Scientist: The site on this Pseudomonas antibiotic biosynthesis monooxygenase mixes greasy and polar helical side chains with a strand's backbone. How can a nanobody satisfy both surfaces?

The target is: MTTYQRALIRANNGCDEVLGAYLCEAFDHASSIAGCTAFTIEADPQFSSSWRLNATWESTEAMQAFIGGEQLAQVLSHALQQGWIREINCNVPHSRAAA

The starting nanobody, numbered sequentially like the target, is: EVQLVESGGGLVQAGGSLRLSCAASGRIFRFLVTGWFRQAPGKERTFVARITWSSGSTYYADSVKGRFTISRDNAKNTVYLQMNSLKPEDTAIYYCAALVVLEDYSINLYWGQGTQVTVSS

Folding the sequences together gives this model.
Amino acid sequence: MTTYQRALIRANNGCDEVLGAYLCEAFDHASSIAGCTAFTIEADPQFSSSWRLNATWESTEAMQAFIGGEQLAQVLSHALQQGWIREINCNVPHSRAAA
Amino acid sequence: EVQLVESGGGLVQAGGSLRLSCAASGRIFRFLVTGWFRQAPGKERTFVARITWSSGSTYYADSVKGRFTISRDNAKNTVYLQMNSLKPEDTAIYYCAALVVLEDYSINLYWGQGTQVTVSS
Repeated sequence: MTTYQRALIRANNGCDEVLGAYLCEAFDHASSIAGCTAFTIEADPQFSSSWRLNATWESTEAMQAFIGGEQLAQVLSHALQQGWIREINCNVPHSRAAA
Repeated sequence: EVQLVESGGGLVQAGGSLRLSCAASGRIFRFLVTGWFRQAPGKERTFVARITWSSGSTYYADSVKGRFTISRDNAKNTVYLQMNSLKPEDTAIYYCAALVVLEDYSINLYWGQGTQVTVSS
């Protein structure tokens, strides 16, 4: 079942550009993420210091493997240790049957 | 609700040691990364050390490398910071931060309220 997930990552003051560039580079090859059918990163239109990440997964299992995987942990831990991240909010994932 | 509680701070003479603890409570599915930050009087909060859940990979700020050790006890949902060879410049409020996956697979960053470490010369 196709699973949709959205996250908002808010940058610390003065870190919005470096955070955004890092996230885009870190997930530049999103097509290589197992079970990921779409992955987008964009500036949030409502919050000037925030990045919106959207992911679509073939299955809930694919999403869960990514969430628990080393790639995500390494990317986020690097950004946190650099002092770029102020806040992370991830919506509860939802699934939709194909039409 | 997830809560992080730091403990183990106090007053110590230069050259001494302290061990900080960060205990997590709440409905946590797993940790992604837990770390320590510190804020000295009149300064911004800065990174000290972090440990990843999946691999146990550690990373330290240059100013503490070789003196501080981060470790974890997964059974107790607790992360430790062993601080050896303490210097007056280590004086700060130490904050625990955790990036966690909740049982509904949402991801959140939590901060503790801090514990004071004072190193006298």

Colleague: Every structure and outcome here is computed, and none is confirmed by experiment. Initially, CDR1 and CDR2 meet the helical surface, while CDR3 reaches the strand. Each variant is compared with the baseline, the best design so far.

Scientist: Tell me if p.Leu109Ile, in CDR3, compromises binding.

Colleague: Yes, predicted binding suffers. The side chain trades target Leu80 for Ile88, and binder contacts with target Glu70, Val92 and Pro93 disappear. Branching nearer the backbone may shift the loop, so leucine stays.

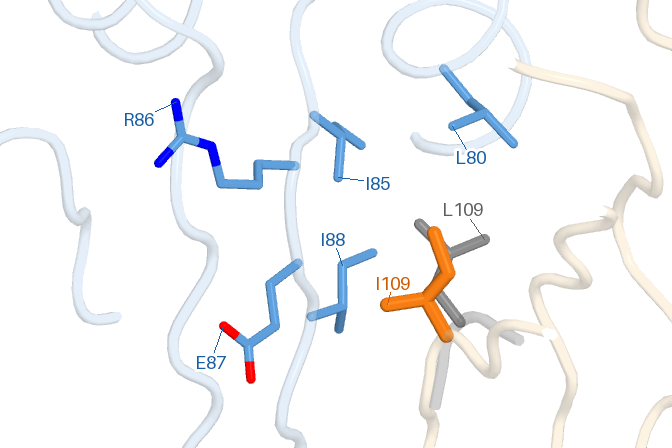
Binder edit p.Leu109Ile near target Leu80 and Ile88, with the old side chain gray, the new one orange and target residues blue. These views use one predicted model apiece and draw its polar contacts as dashes; the text counts only contacts that most of the models share.

Scientist: How does p.Ile107Leu, also in CDR3, change affinity?

Colleague: The prediction raises it, making this the baseline. Both residues hydrogen-bond backbone to backbone with target Cys90, but leucine gives up packing against Ile67 and Cys90. The contacts leave the gain unexplained.

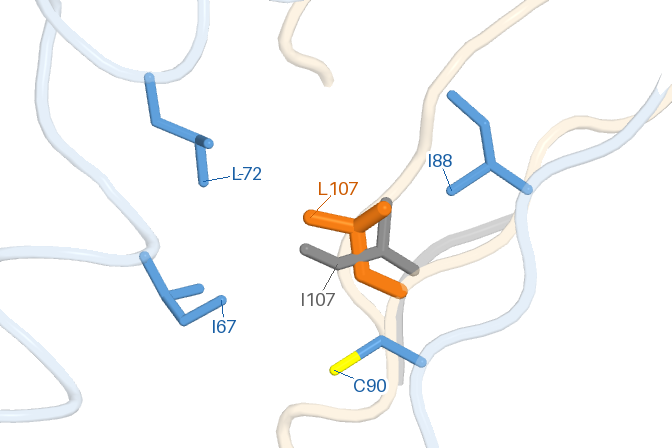
Binder edit p.Ile107Leu near target Ile67 and Cys90.

Scientist: Evaluate p.Leu32Gln in CDR1.

Colleague: No discernible effect is predicted, so the baseline stands. Leucine rests against target Leu72 and Ala73. Glutamine keeps Ala73, touches Gly68 and hydrogen-bonds to the Ile67 and Gly69 backbone, perhaps just compensating for lost hydrophobic contact.

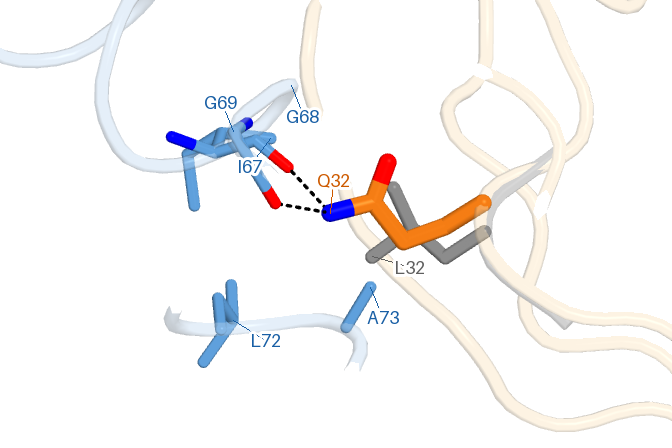
Binder edit p.Leu32Gln near target Ile67, Gly69 and Ala73.

Scientist: Say we put p.Val101Ile into CDR3. Gain, loss or no real change?

Colleague: No real change in modelled binding. Both side chains lean on target Ile67, and the extra carbon finds no new partner. Valine remains.

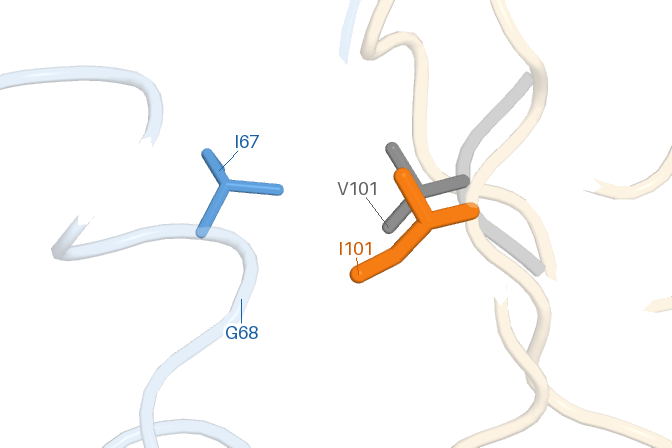
Binder edit p.Val101Ile near target Ile67 and Gly68.

Scientist: Would p.Asp104Asn in CDR3 leave binding unaffected?

Colleague: No, predicted binding drops sharply, and aspartate stays. Either residue only grazes target Val92, so the contacts don't explain it. The negative charge may matter, or aspartate may support the loop's shape.

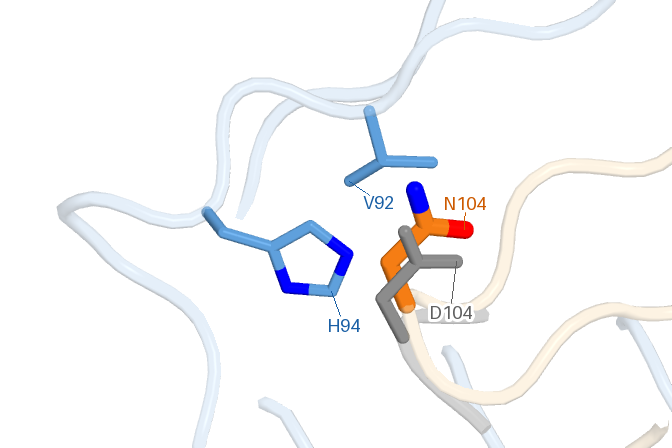
Binder edit p.Asp104Asn near target Val92 and His94.

Scientist: Does p.Ser106Ile/p.Leu107Asp/p.Asn108Val, all in CDR3, compromise binding?

Colleague: Severely, by prediction, and it is set aside. In the baseline, this stretch skirts target Cys90 through Pro93, pairs with the Cys90 backbone and hydrogen-bonds to Asn89. The variant has no reliable placement. Charge near hydrophobic residues could be costly, as could losing the asparagine's amide, but neither is isolated.

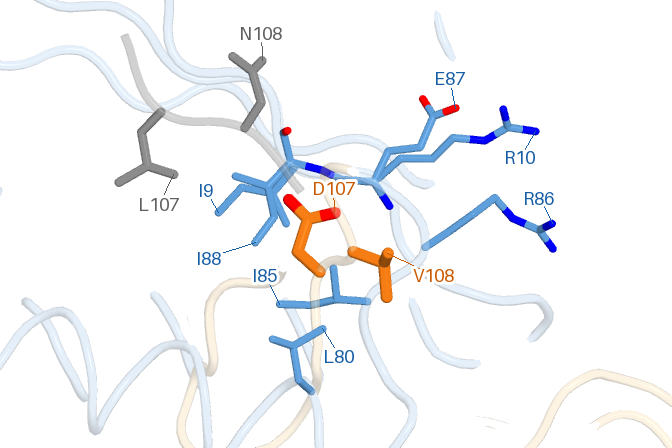
Binder edits p.Leu107Asp/p.Asn108Val laid onto the baseline's pose, with target Leu80, Glu87 and Ile88.

Scientist: What does p.Arg30Lys in CDR1 do to affinity?

Colleague: Computed affinity rises, and lysine joins the baseline. Both positively charged residues lie against target Gly68 and hydrogen-bond to its backbone, so the contacts offer no reason for the preference.

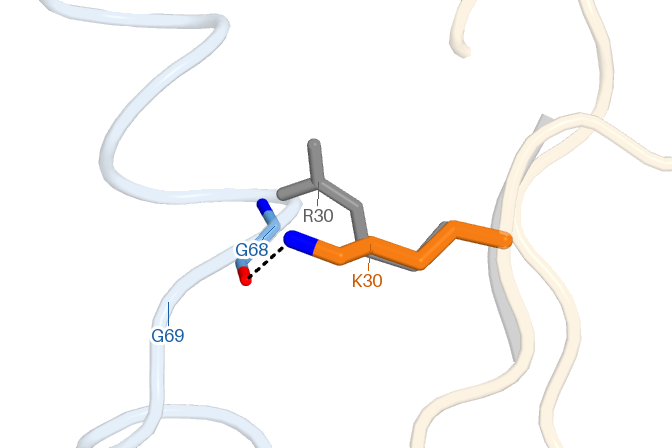
Binder edit p.Arg30Lys near target Gly68 and Gly69.

Scientist: Assess p.Lys30Asp/p.Ser54Arg/p.Tyr105Asn, one edit in each CDR.

Colleague: Predicted affinity decreases, so the baseline holds. Asp30 lets go of target Gly68, and Arg54 loses serine's hydrogen bond to Glu70. Asn105 still touches target Met63 and Gln64, hydrogen-bonding to the latter, but lacks the ring's contact with Pro93. Any of these could contribute.

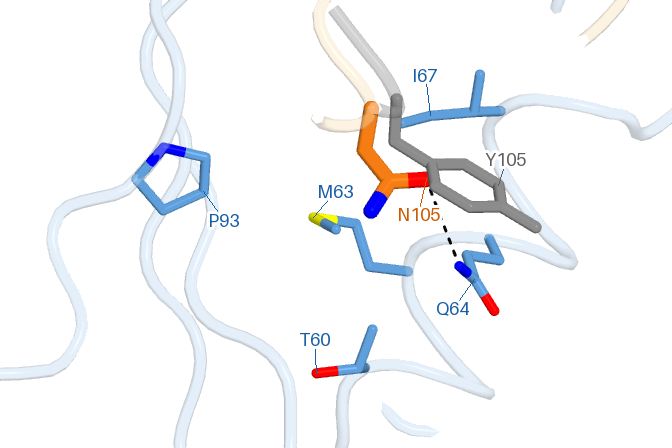
Binder edit p.Tyr105Asn near target Met63, Gln64 and Pro93.

Scientist: Suppose we make p.Thr34Ser/p.Thr52Ile/p.Val100Ile, again across the CDRs. Gain, loss or neither?

Colleague: A predicted gain, and all three carry forward. Threonine at 52 only brushes target Glu70 and Ser77, whereas isoleucine settles against Gln74 and Ser77. Binder positions 34 and 100 make no lasting target contact before or after. Better packing at 52 is plausible, though the others could act indirectly.

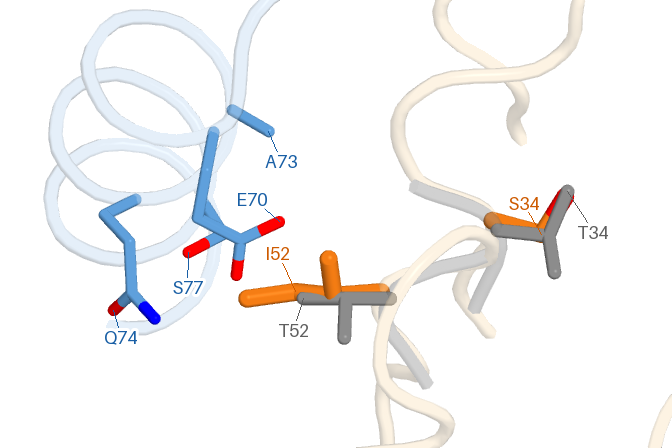
Binder edits p.Thr52Ile/p.Thr34Ser, with target Gln74 and Ser77.

Scientist: Is it true that p.Phe29Leu/p.Lys30Arg/p.Ile52Asn, in CDR1 and CDR2, leaves binding unaffected?

Colleague: Essentially yes, in the prediction, so none is adopted. Binder position 29 stays off the target, Arg30 holds target Gly68 as lysine does, and Asn52 exchanges packing for a hydrogen bond to Ser77. That bond may substitute adequately, or the edits may offset one another.

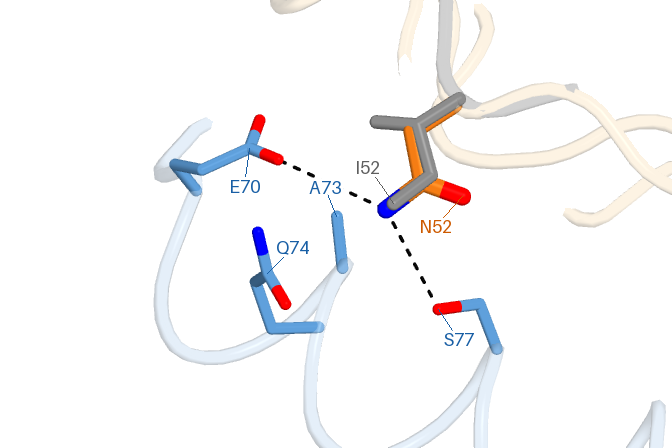
Binder edit p.Ile52Asn near target Gln74 and Ser77.

Scientist: Tell me whether p.Tyr105Phe/p.Leu107Met/p.Leu109Tyr in CDR3 harms binding.

Colleague: It does in the model, and the baseline stays. Phe105 loses target Ile67, Met107 keeps leucine's Cys90 contacts, and Tyr109 exchanges Glu87 for Ile85. Backbone bonds to target Cys90 and Ile88 survive, suggesting a problem of side-chain fit that can't be pinned on one edit.

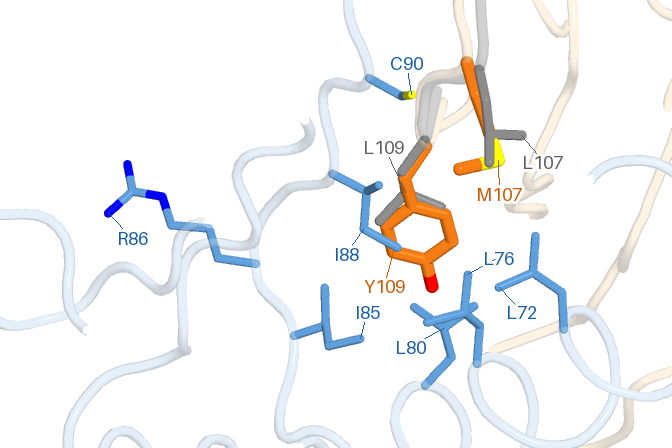
Binder edits p.Leu109Tyr/p.Leu107Met near target Leu80, Ile85, Ile88 and Cys90.

Scientist: How does affinity respond to p.Ser54Tyr in CDR2?

Colleague: It is expected to hold level, so serine remains. Its hydrogen bond to target Glu70 gives way to ring packing against Glu70 and Ala73, plus a bond to Gln74. That looks like an even trade.

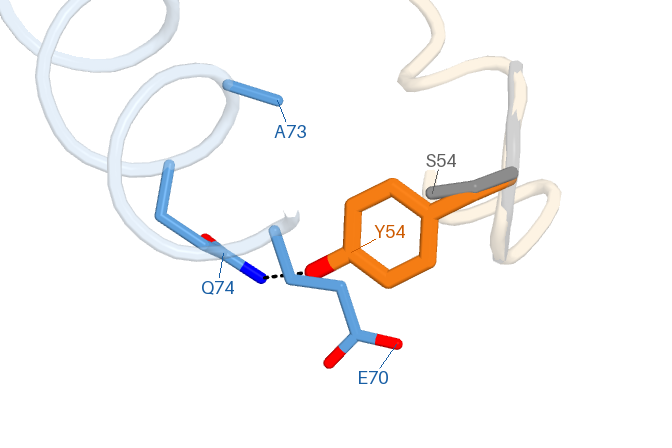
Binder edit p.Ser54Tyr near target Glu70, Ala73 and Gln74.

Scientist: Evaluate p.Leu32Met/p.Asp104Glu/p.Leu107Ser, in CDR1 and CDR3.

Colleague: Modelled affinity falls, and none is kept. Met32 adds contact with target Ala73, but Glu104 loosens on Val92, and Ser107 keeps the Cys90 backbone bond without the packing. Binder contacts with target Pro93 and Asn89 also go. CDR3 may sit less snugly, though the edits aren't separable.

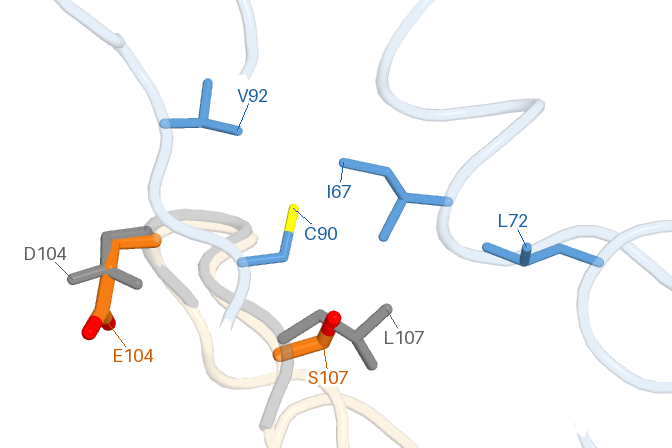
Binder edits p.Leu107Ser/p.Asp104Glu near target Cys90 and Val92.

Scientist: With p.Ser55Asp in CDR2, is it gain, loss or no real change?

Colleague: No real change is predicted, and serine stays. It hardly reaches target Glu70, while aspartate puts a like charge nearby. Water may screen the repulsion.

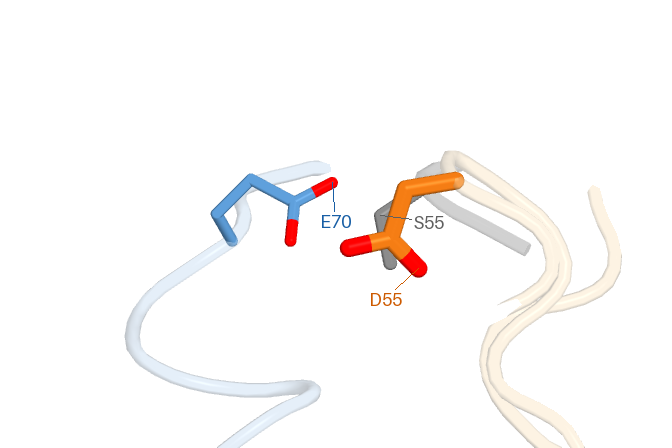
Binder edit p.Ser55Asp near target Glu70.

Scientist: Would binding be indifferent to p.Leu107Ile in CDR3?

Colleague: No, predicted binding drops, so leucine stays. Isoleucine keeps the target Cys90 contacts and adds Ile67, yet binder Lys30 and Trp111 lose hydrogen bonds to the target backbone at Gly68 and Arg86. Both directions of this swap favor leucine, perhaps because it lets the whole nanobody seat better.

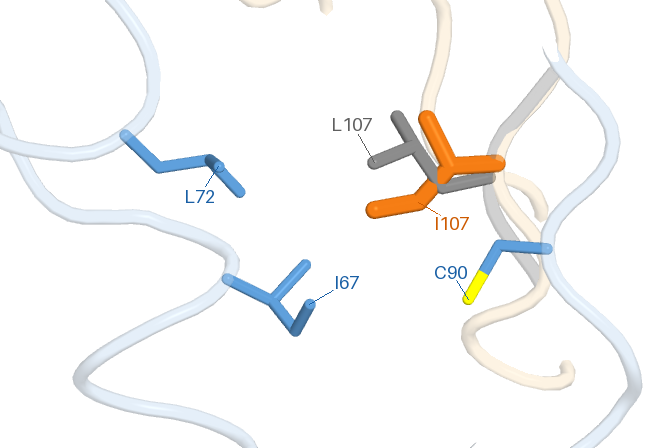
Binder edit p.Leu107Ile near target Ile67 and Cys90.

Scientist: Does p.Tyr59Gln/p.Val101Ser/p.Leu107Arg, in CDR2 and CDR3, weaken binding?

Colleague: Greatly, according to the prediction, and the baseline stands. Gln59 adds a hydrogen bond to target Gln81, Ser101 loses valine's faint touch on Ile67, and Arg107 lies against Ile67 while retaining Cys90. CDR1 releases target Gly68. A charge beside hydrophobic residues is suspect, but it comes with other changes.

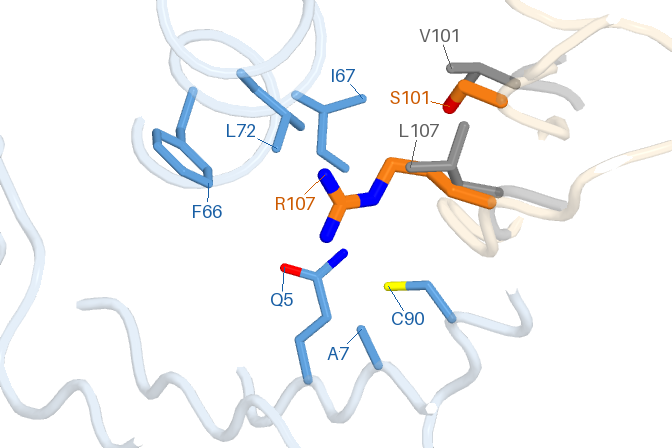
Binder edits p.Leu107Arg/p.Val101Ser near target Phe66, Ile67, Leu72 and Cys90.

Scientist: How does p.Val33Ile in CDR1 affect affinity?

Colleague: Predicted affinity stays about the same, so valine remains. Isoleucine keeps target Ala73 and Ser77 and also reaches Leu76 and Leu80. The contacts don't reveal why that earns nothing.

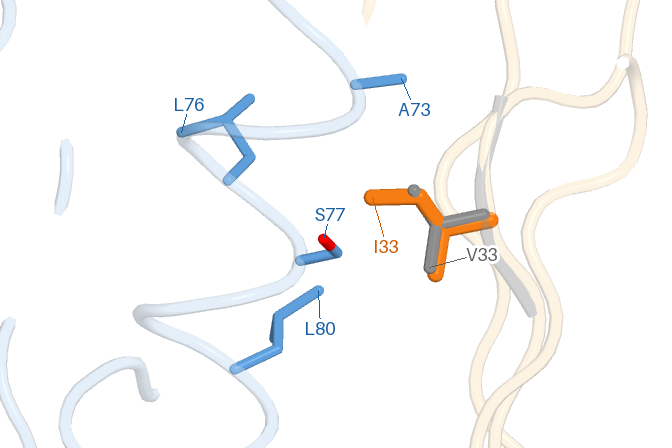
Binder edit p.Val33Ile near target Ala73, Leu76, Ser77 and Leu80.

Scientist: Which design comes out best?

Colleague: The one carrying p.Arg30Lys/p.Thr34Ser/p.Thr52Ile/p.Val100Ile/p.Ile107Leu. It is predicted to bind far better than the start, with a confidently modelled interface.

Its sequence is: EVQLVESGGGLVQAGGSLRLSCAASGRIFKFLVSGWFRQAPGKERTFVARIIWSSGSTYYADSVKGRFTISRDNAKNTVYLQMNSLKPEDTAIYYCAALIVLEDYSLNLYWGQGTQVTVSS

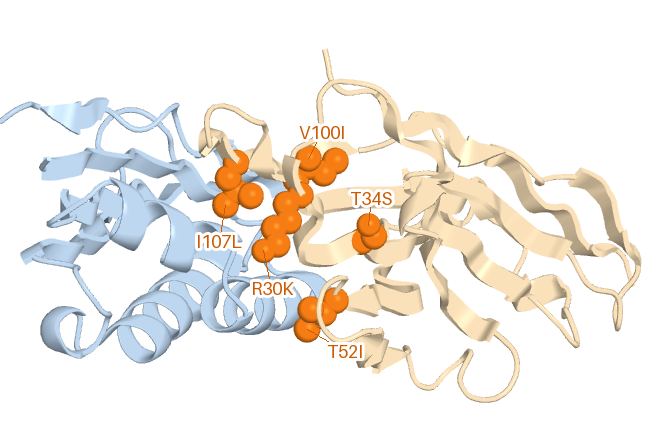
The final complex, with the target pale blue, the binder pale orange and side chains differing from the start as orange spheres.

Scientist: So what does this target want from a binder?

Colleague: The predictions favor a CDR3 that pairs with the target strand, with leucines at 107 and 109 bonding through their backbones to target Cys90 and Ile88. Around them, they favor keeping binder Asp104, Asn108 against target Asn89, and Tyr105 across target Met63, Gln64, Ile67 and Pro93.

On the helical side, the preferred design sets Lys30 against target Gly68, Ile52 against Gln74 and Ser77, and Leu99 against Leu76. Binder Phe47, Arg50 and Tyr59 surround target Gln81. Binder positions 32, 33, 54, 55 and 101 tolerate the single substitutions tried, without benefit.

The predictions argue against asparagine at 104 and isoleucine at 107 or 109. Charged or small polar residues at 107 also look unfavorable, although they appear only alongside other edits. At this site, extra contacts alone don't make a better predicted binder.